# Minibinder mutations against DNA polymerase III subunit chi

The target is DNA polymerase III subunit chi from Chlamydiota, possibly a single domain of it.

Target sequence: MVLLYPGKRKLISLKNNNKVVFFQIRAIKEKLIKLIQTAIYHFEKKENLLIYVQDDAALKFVDELLWKTPKEGFLPHIIADENTSDFIVITKSKNNLNKAKYLFNLSLDLVDFDPSYKVIYDFDDYTTEIKQQKSKKRFEIYRNAGFKIESY

Starting minibinder sequence: MSAKEKFIELLGVTPNMPLRQAGLAVGGINKEYERVGFTYDELEVLKELMEERFKELEKTEPDKEKLEELKRVFYKKIDRLLAKQKKKEEEEKQ

Backbone model:
Amino acid sequence: MVLLYPGKRKLISLKNNNKVVFFQIRAIKEKLIKLIQTAIYHFEKKENLLIYVQDDAALKFVDELLWKTPKEGFLPHIIADENTSDFIVITKSKNNLNKAKYLFNLSLDLVDFDPSYKVIYDFDDYTTEIKQQKSKKRFEIYRNAGFKIESY
Amino acid sequence: MSAKEKFIELLGVTPNMPLRQAGLAVGGINKEYERVGFTYDELEVLKELMEERFKELEKTEPDKEKLEELKRVFYKKIDRLLAKQKKKEEEEKQ
């Protein structure tokens, strides 16, 4: 049973209907491969994806990556800080700007638990000790919130 | 250098470019604007060139959804830059 502290009320609204996919990665290149594969998958299914990044450097990097790197061409997307109807959105905002059912967390932060998210993609990041410790904290929070966690 | 020649060189915008090249051009607009700058009139030319190419791509492109999403992203980018550059040029006249 989820405890009823003020922050824990969000967790009750997410109760076991939501999944976290937790990718184990040992290099930043692996993280980027998972991002591209996930974005292609959802775009082809016409499913909105929200990509959360930590700062402006990450915004610029992911923007360029999605225009240039997919083998079959490109992934149309927009950088946004306000609501939009675009399929793929890259943002620093914690709000669900494109009403996505799928959130890709590229930050070191814990994302907000929007009840609309069917799947949150996150990382068990072994690239540094600090990142691995932060991944452990996020994993424990997801587990304690009752998410179904699938590790890969 | 004419605006058309500038966009061929900087963005690869050609009358017969395939969808992949149109995508790369749209993806590069903001970076090139910040790097070299475009006048309001040059941005109007870019808008016309891309609109003409999109009309032709609509006739042949099997992936209609990708084309329409690319167009949506382009219009958001170009209209924002047109507004930004118009304001900048009006302020420079004062």

Every structure and outcome here is a computer's prediction about the interface, and none was measured at the bench.

Design 1. The binder takes tyrosine in place of Gly27, in its second helix, and glutamate in place of Arg72, in its fourth. Gly27 only grazes target Trp67, and Arg72 brushes target Ser85 and Asp86. The pair is expected to hurt badly, and no reliable complex emerges. Tyrosine may be too bulky for a glycine site, and glutamate may repel Asp86, but the effects cannot be separated.

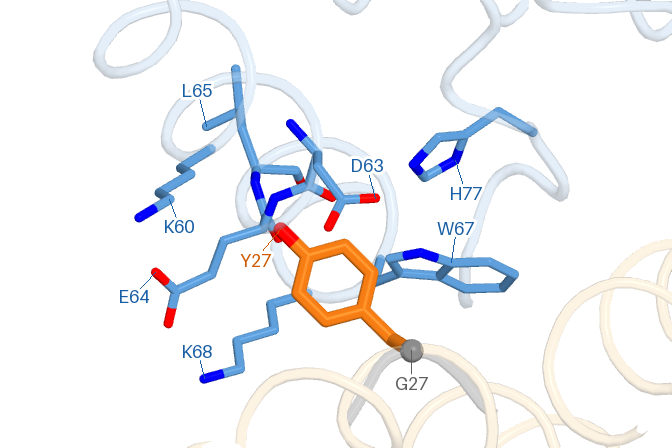
Tyrosine (orange) in place of binder Gly27 (gray), overlaid on the parent's pose, with target residues including Glu64, Trp67 and Lys68 in blue. Here and below, any dashes link polar atoms that lie close in one sampled model; the text goes by what most predictions agree on, which may be fewer bonds.

Design 2. Glutamine goes in place of binder Lys66, a fourth-helix residue that lies against target Phe43, Phe74 and Pro76 and hydrogen bonds to the Phe74 backbone. This is expected to hurt considerably. The binder's placement becomes uncertain, perhaps because a shorter, neutral side chain cannot match lysine's reach and charge among these rings.

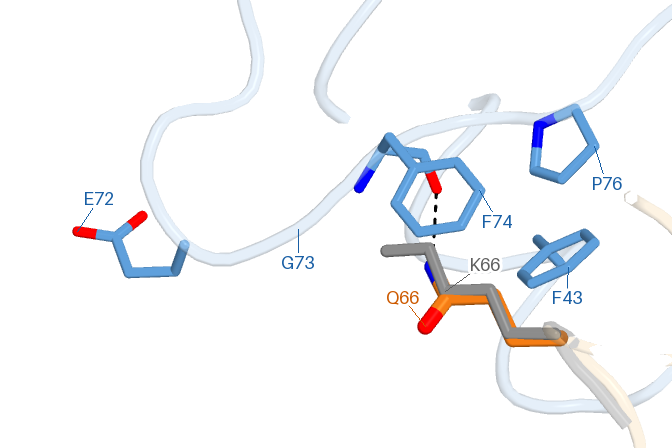
Glutamine in place of binder Lys66, with target Phe43, Phe74 and Pro76.

Design 3. The mutation is leucine in place of Arg20, in the binder's second helix. The arginine rests on Gly73 in a target loop and hydrogen bonds to its backbone. Predicted binding suffers greatly, with no trustworthy pose. Leucine's side chain cannot donate a hydrogen bond, which probably costs the binder an anchor on this loop.

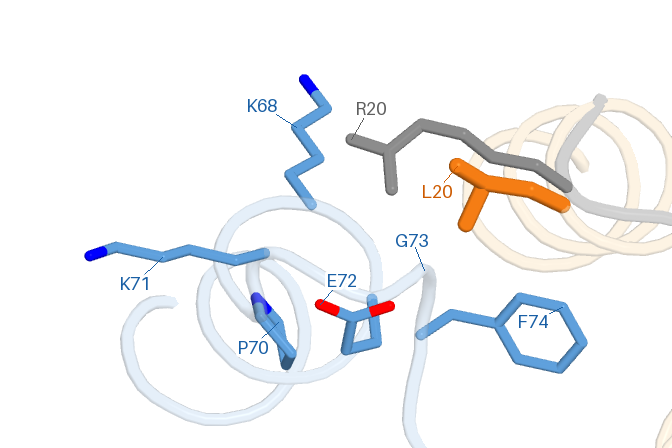
Leucine in place of binder Arg20, overlaid on the parent's pose, with the target loop from Pro70 to Phe74.

Design 4. Tyrosine is tried in place of binder Arg20, again replacing the contact and hydrogen bond with target Gly73. It is expected to hurt a great deal. The tyrosine merely skims Gly73 and Phe74 and makes no hydrogen bond there. Taken with the leucine result, this suggests that the loop backbone suits a long, flexible, positively charged donor.

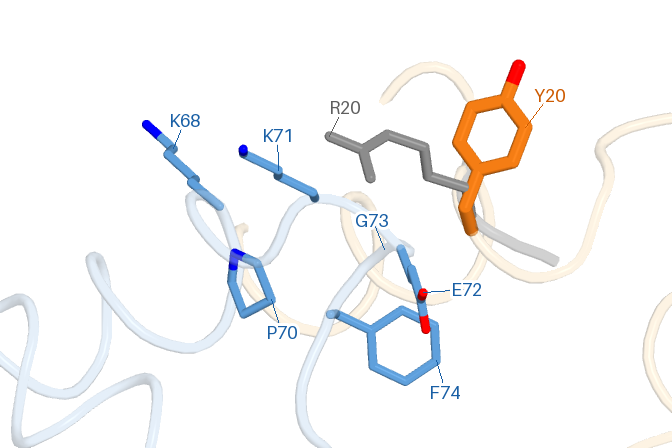
Tyrosine in place of binder Arg20, with target Lys71, Glu72, Gly73 and Phe74.

Design 5. The binder receives threonine in place of Leu19 and asparagine in place of Val73. Leu19, in the second helix, touches target Phe74, while Val73, in the fourth, sits against target Trp67 and His77. Together they are expected to do heavy damage, and the complex cannot be modelled with confidence. Both put polar groups beside aromatic rings, a plausible cost, though either could be responsible.

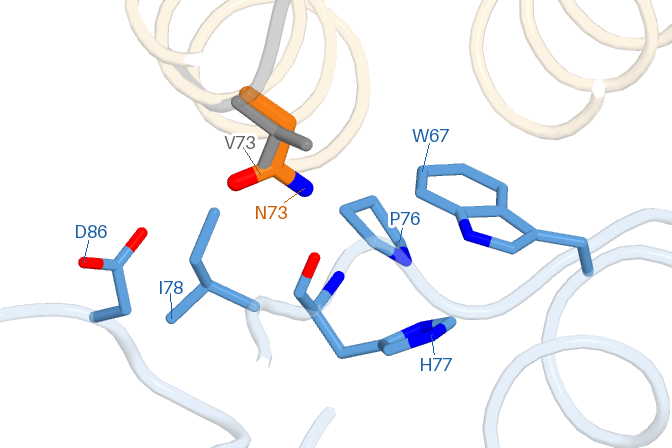
Asparagine in place of binder Val73, overlaid on the parent's pose, with target Trp67, Pro76 and His77.

Design 6. Alanine goes in place of Glu69 in the binder's fourth helix. The glutamate contacts target Phe43, Pro76 and Phe87, hydrogen bonds to the Phe87 backbone, and lies near the negative Asp86. The mutation is expected to help, and this design becomes the parent sequence. Alanine still meets Phe43 and Pro76. Removing a charge from a nonpolar patch next to Asp86 apparently outweighs the lost hydrogen bond.

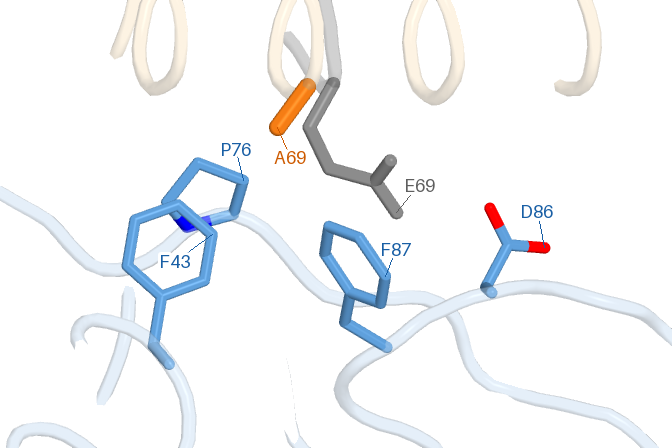
Alanine in place of binder Glu69, with target Phe43, Pro76, Asp86 and Phe87.

Design 7. This design has glutamate in place of binder Lys76, in the fourth helix. In the parent sequence, the lysine leans on target Ile78 and Asp86, hydrogen bonds to Thr84 and forms a salt bridge with Asp86. The swap is expected to hurt. Glutamate keeps no lasting contact with the target, likely because reversing the charge turns attraction to Asp86 into repulsion.

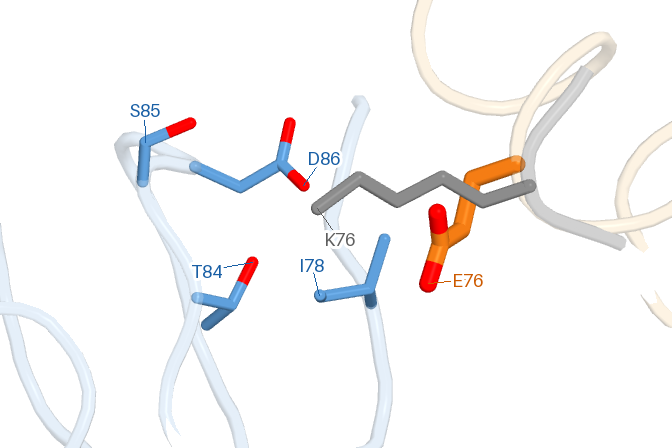
Glutamate in place of binder Lys76, with target Ile78, Thr84 and Asp86.

Design 8. Alanine is put in place of binder Leu19, which lies against target Phe74. This is expected to help, so Ala19 joins Ala69 in the parent sequence. Alanine keeps the Phe74 contact, and neighboring binder Arg20 gains hydrogen bonds to the backbone of target Lys68 and Pro70, along with contact with Lys71. Binder Glu65 loses a salt bridge to target Lys46. The smaller side chain may let the second helix settle closer to the loop.

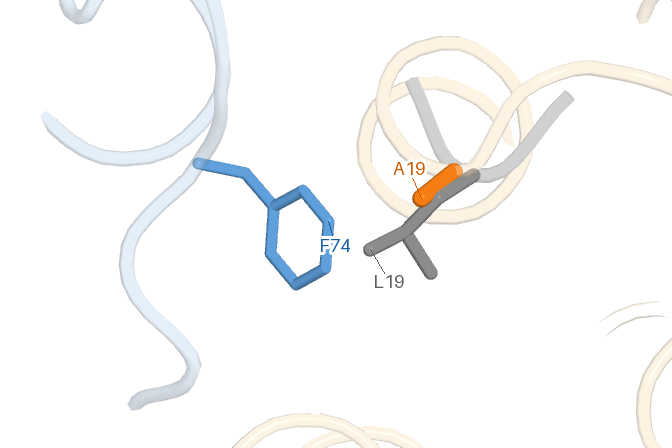
Alanine in place of binder Leu19, with target Phe74.

Design 9. The binder mutations are lysine in place of Gly23 and glutamate in place of Arg80. Gly23, in the second helix, lightly touches target Trp67 and Phe74, and Arg80, in the fourth, has only glancing contact with target Ile78, Ile79 and Glu82. The combination is expected to hurt severely and yields no dependable pose. Lysine may crowd the aromatic rings, or glutamate may repel Glu82, and this design cannot tell which matters.

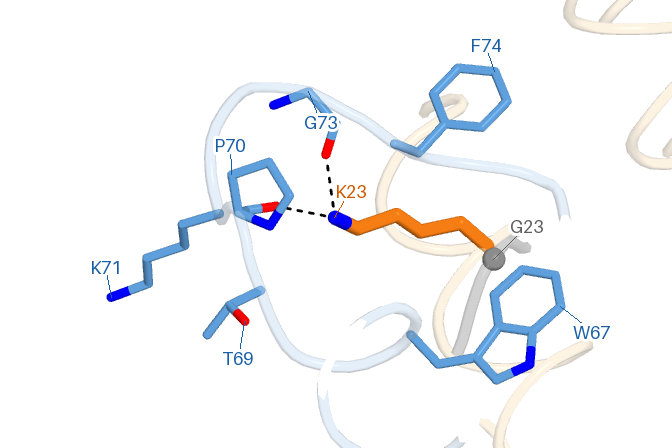
Lysine in place of binder Gly23, with target Trp67, Pro70, Gly73 and Phe74.

Design 10. Isoleucine stands in place of binder Lys77, a fourth-helix residue that just reaches target Trp67. The predicted harm is large, and the binder finds no well-defined position. So faint an original contact does not explain the result.

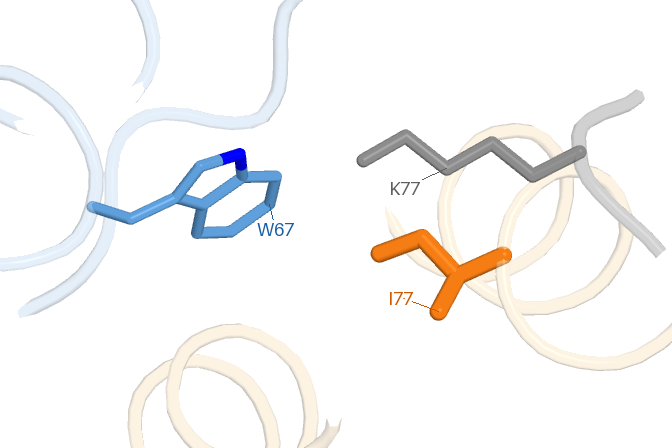
Isoleucine in place of binder Lys77, with target Trp67.

Design 11. The binder carries lysine in place of Val26, which presses on target Trp67 from the second helix. This is expected to hurt substantially, leaving no credible pose. Compact, nonpolar valine probably fits the face of the tryptophan in a way that a long, charged side chain cannot.

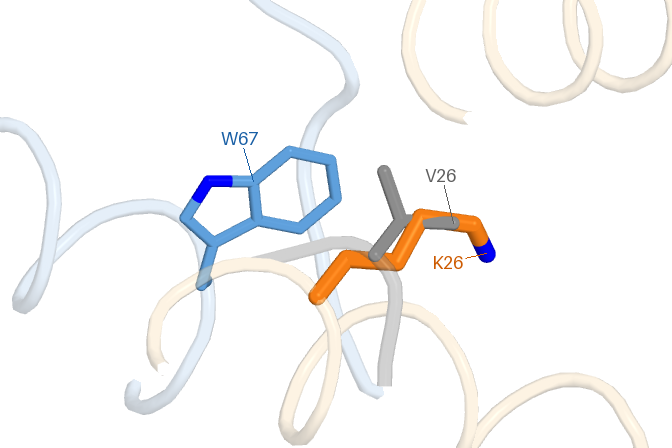
Lysine in place of binder Val26, with target Trp67.

Design 12. Methionine goes in place of binder Lys66, with its contacts to target Phe43, Phe74 and Pro76 and its hydrogen bond to the Phe74 backbone. A steep drop in binding is expected. Methionine touches the same residues but makes no hydrogen bond, and binder Arg20 loses contact with target Lys71. Since glutamine also fares poorly here, lysine's charged tip may contribute something that neither neutral replacement supplies.

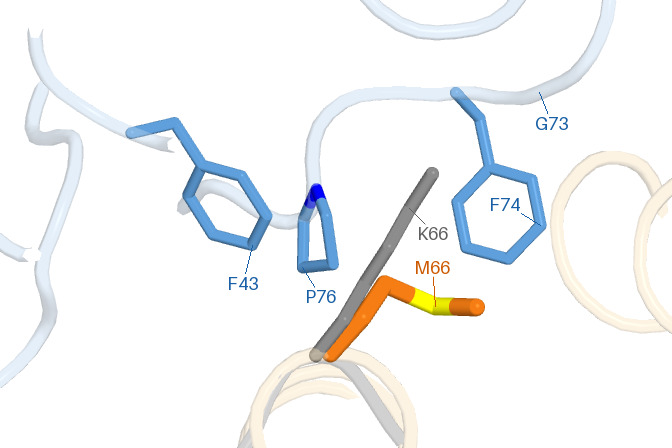
Methionine in place of binder Lys66, with target Phe43, Phe74 and Pro76.

Design 13. The single mutation is leucine in place of binder Gly23, at the fringe of target Trp67 and Phe74. It is expected to hurt badly, and no convincing complex forms. Both designs that add a long side chain here lose their pose, suggesting that glycine's value lies in leaving room for the helix to approach the rings.

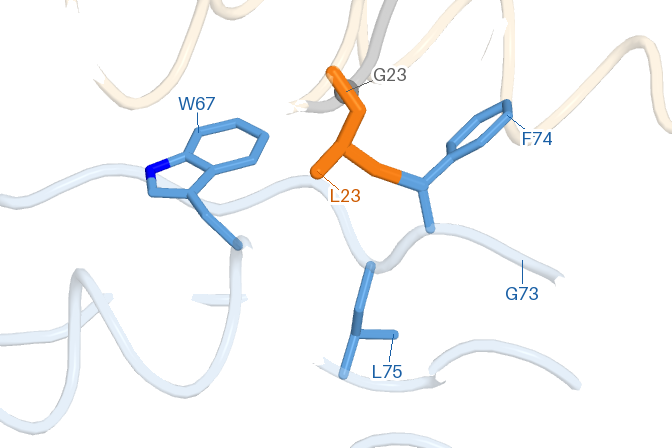
Leucine in place of binder Gly23, with target Trp67, Gly73 and Phe74.

Design 14. The binder takes isoleucine in place of Val26 and valine in place of Arg72. Val26 rests on target Trp67, and in the current parent sequence Arg72 hydrogen bonds to target Ser85 and forms a salt bridge with Asp86. The two are expected to hurt greatly. Neither new residue holds a consistent contact, while binder Arg20 leaves target Lys71 and binder Ala69 leaves target Phe87. The lost salt bridge and the extra bulk at position 26 are both possible causes.

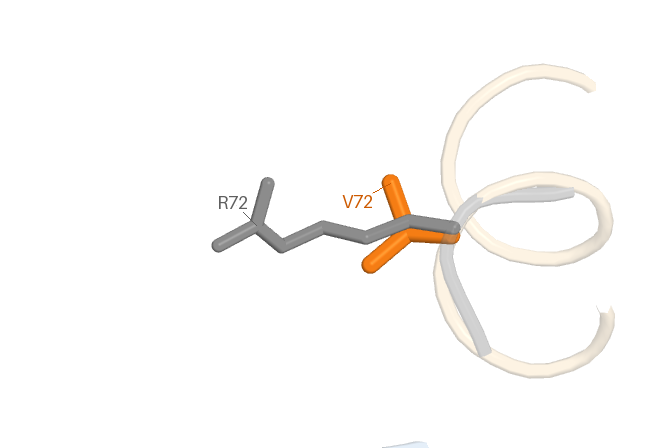
Valine in place of binder Arg72, with the parent binder overlaid on the variant's pose.

Design 15. Arginine is placed where the binder has Val26, against target Trp67. A large loss is predicted, with the binder's position unresolved. Arginine can stack on tryptophan in other settings, but every replacement tried here is bigger than valine and belongs to a much poorer design, which points to limited space.

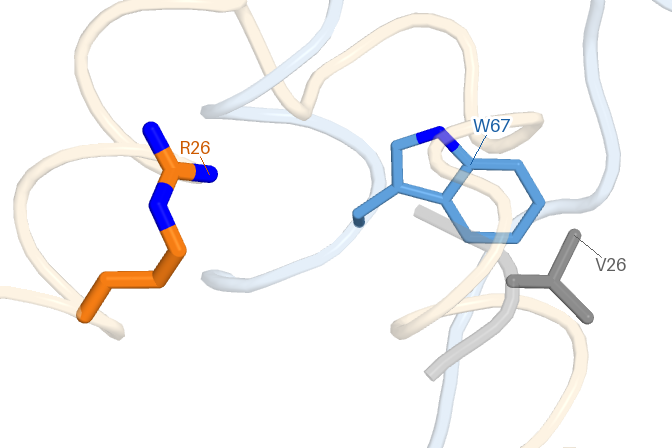
Arginine in place of binder Val26, overlaid on the parent's pose, with target Trp67.

Design 16. Glutamate in place of binder Arg72, the partner of target Ser85 and Asp86, is now tried alone. It is expected to hurt considerably. The hydrogen bond and salt bridge disappear, and the glutamate sits near the like charge of Asp86. Target Lys46 also trades its salt bridge with binder Asp63 for one with binder Glu65. As with position 76, the target's loop around Asp86 seems to call for positive charge.

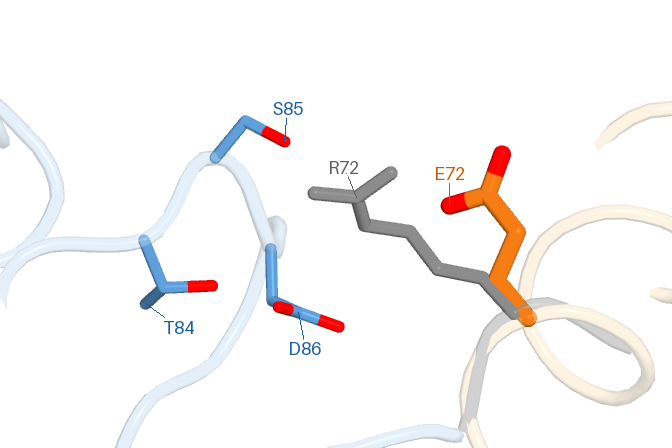
Glutamate in place of binder Arg72, with target Thr84, Ser85 and Asp86.

Design 17. The binder's fourth helix receives valine in place of Glu65 and proline in place of Arg80. Glu65 lies against target Lys46 without a salt bridge, and Arg80 only brushes target Ile78, Ile79 and Glu82. The pair is expected to help, and both pass into the parent sequence. Val65 contacts Lys46 and also Phe87, while Pro80 has no persistent target contact. Binder Arg20 adds contact with target Glu72, and binder Lys66 loses its hydrogen bond to the Phe74 backbone, so that bond appears dispensable. Nonpolar contact with Phe87 could explain the gain, but neither mutation is tested alone.

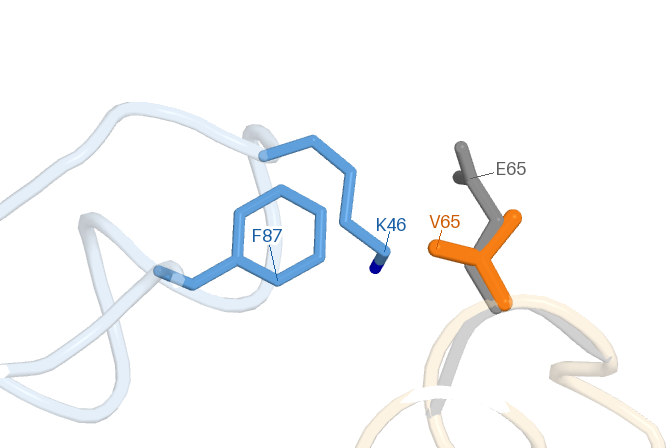
Valine in place of binder Glu65, with target Lys46 and Phe87.

Design 18. Glutamate returns in place of binder Ala69, which sits against target Phe43, Pro76 and Phe87. The reversal is expected to hurt heavily. Glutamate touches the same residues but brings negative charge back near Asp86. Binder Ala19 loses contact with target Phe74, although binder Lys66 regains its backbone hydrogen bond. In agreement with design 6, this patch appears to prefer a small, uncharged residue.

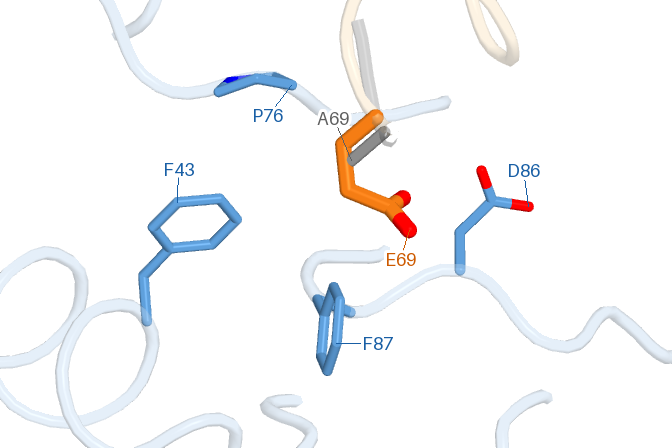
Glutamate in place of binder Ala69, with target Phe43, Pro76, Asp86 and Phe87.

Design 17 is the best overall. It carries alanine in place of both Leu19 and Glu69, valine in place of Glu65 and proline in place of Arg80. It is predicted to bind far better than the starting minibinder, and its interface is modelled with confidence.

Final sequence: MSAKEKFIELLGVTPNMPARQAGLAVGGINKEYERVGFTYDELEVLKELMEERFKELEKTEPDKVKLEALKRVFYKKIDPLLAKQKKKEEEEKQ

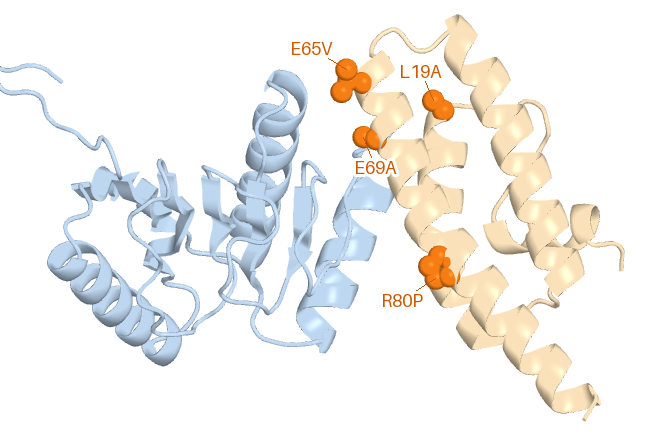
The final complex, with the target in pale blue, the binder in pale orange and the side chains that differ from the start as orange spheres.

The predictions favor a binder that covers the target's exposed rings with compact nonpolar residues. Binder Ala19 meets Phe74, Val26 and Val73 meet Trp67, Val65 meets Phe87, and Ala69 fits against Phe43, Pro76 and Phe87. Binder Leu70 on Trp67 and Phe74, and Leu24 on Lys68, complete this surface, though neither is varied.

Around it, the predictions favor long, positive side chains on the binder: Arg20 for the target backbone at Lys68 and Pro70, Lys66 across Phe43, Phe74 and Pro76, and Arg72 and Lys76 for Thr84, Ser85 and Asp86. Salt bridges from binder Lys31 to target Glu64 and from binder Asp63 to target Lys46 are present but not directly tested.

The changes to avoid, on these predictions, are negative charge near target Asp86 at binder positions 69, 72 and 76, added bulk at positions 23 and 26, and neutral replacements for Arg20 or Lys66. Binder Lys77 also seems best kept, although its contacts do not show why.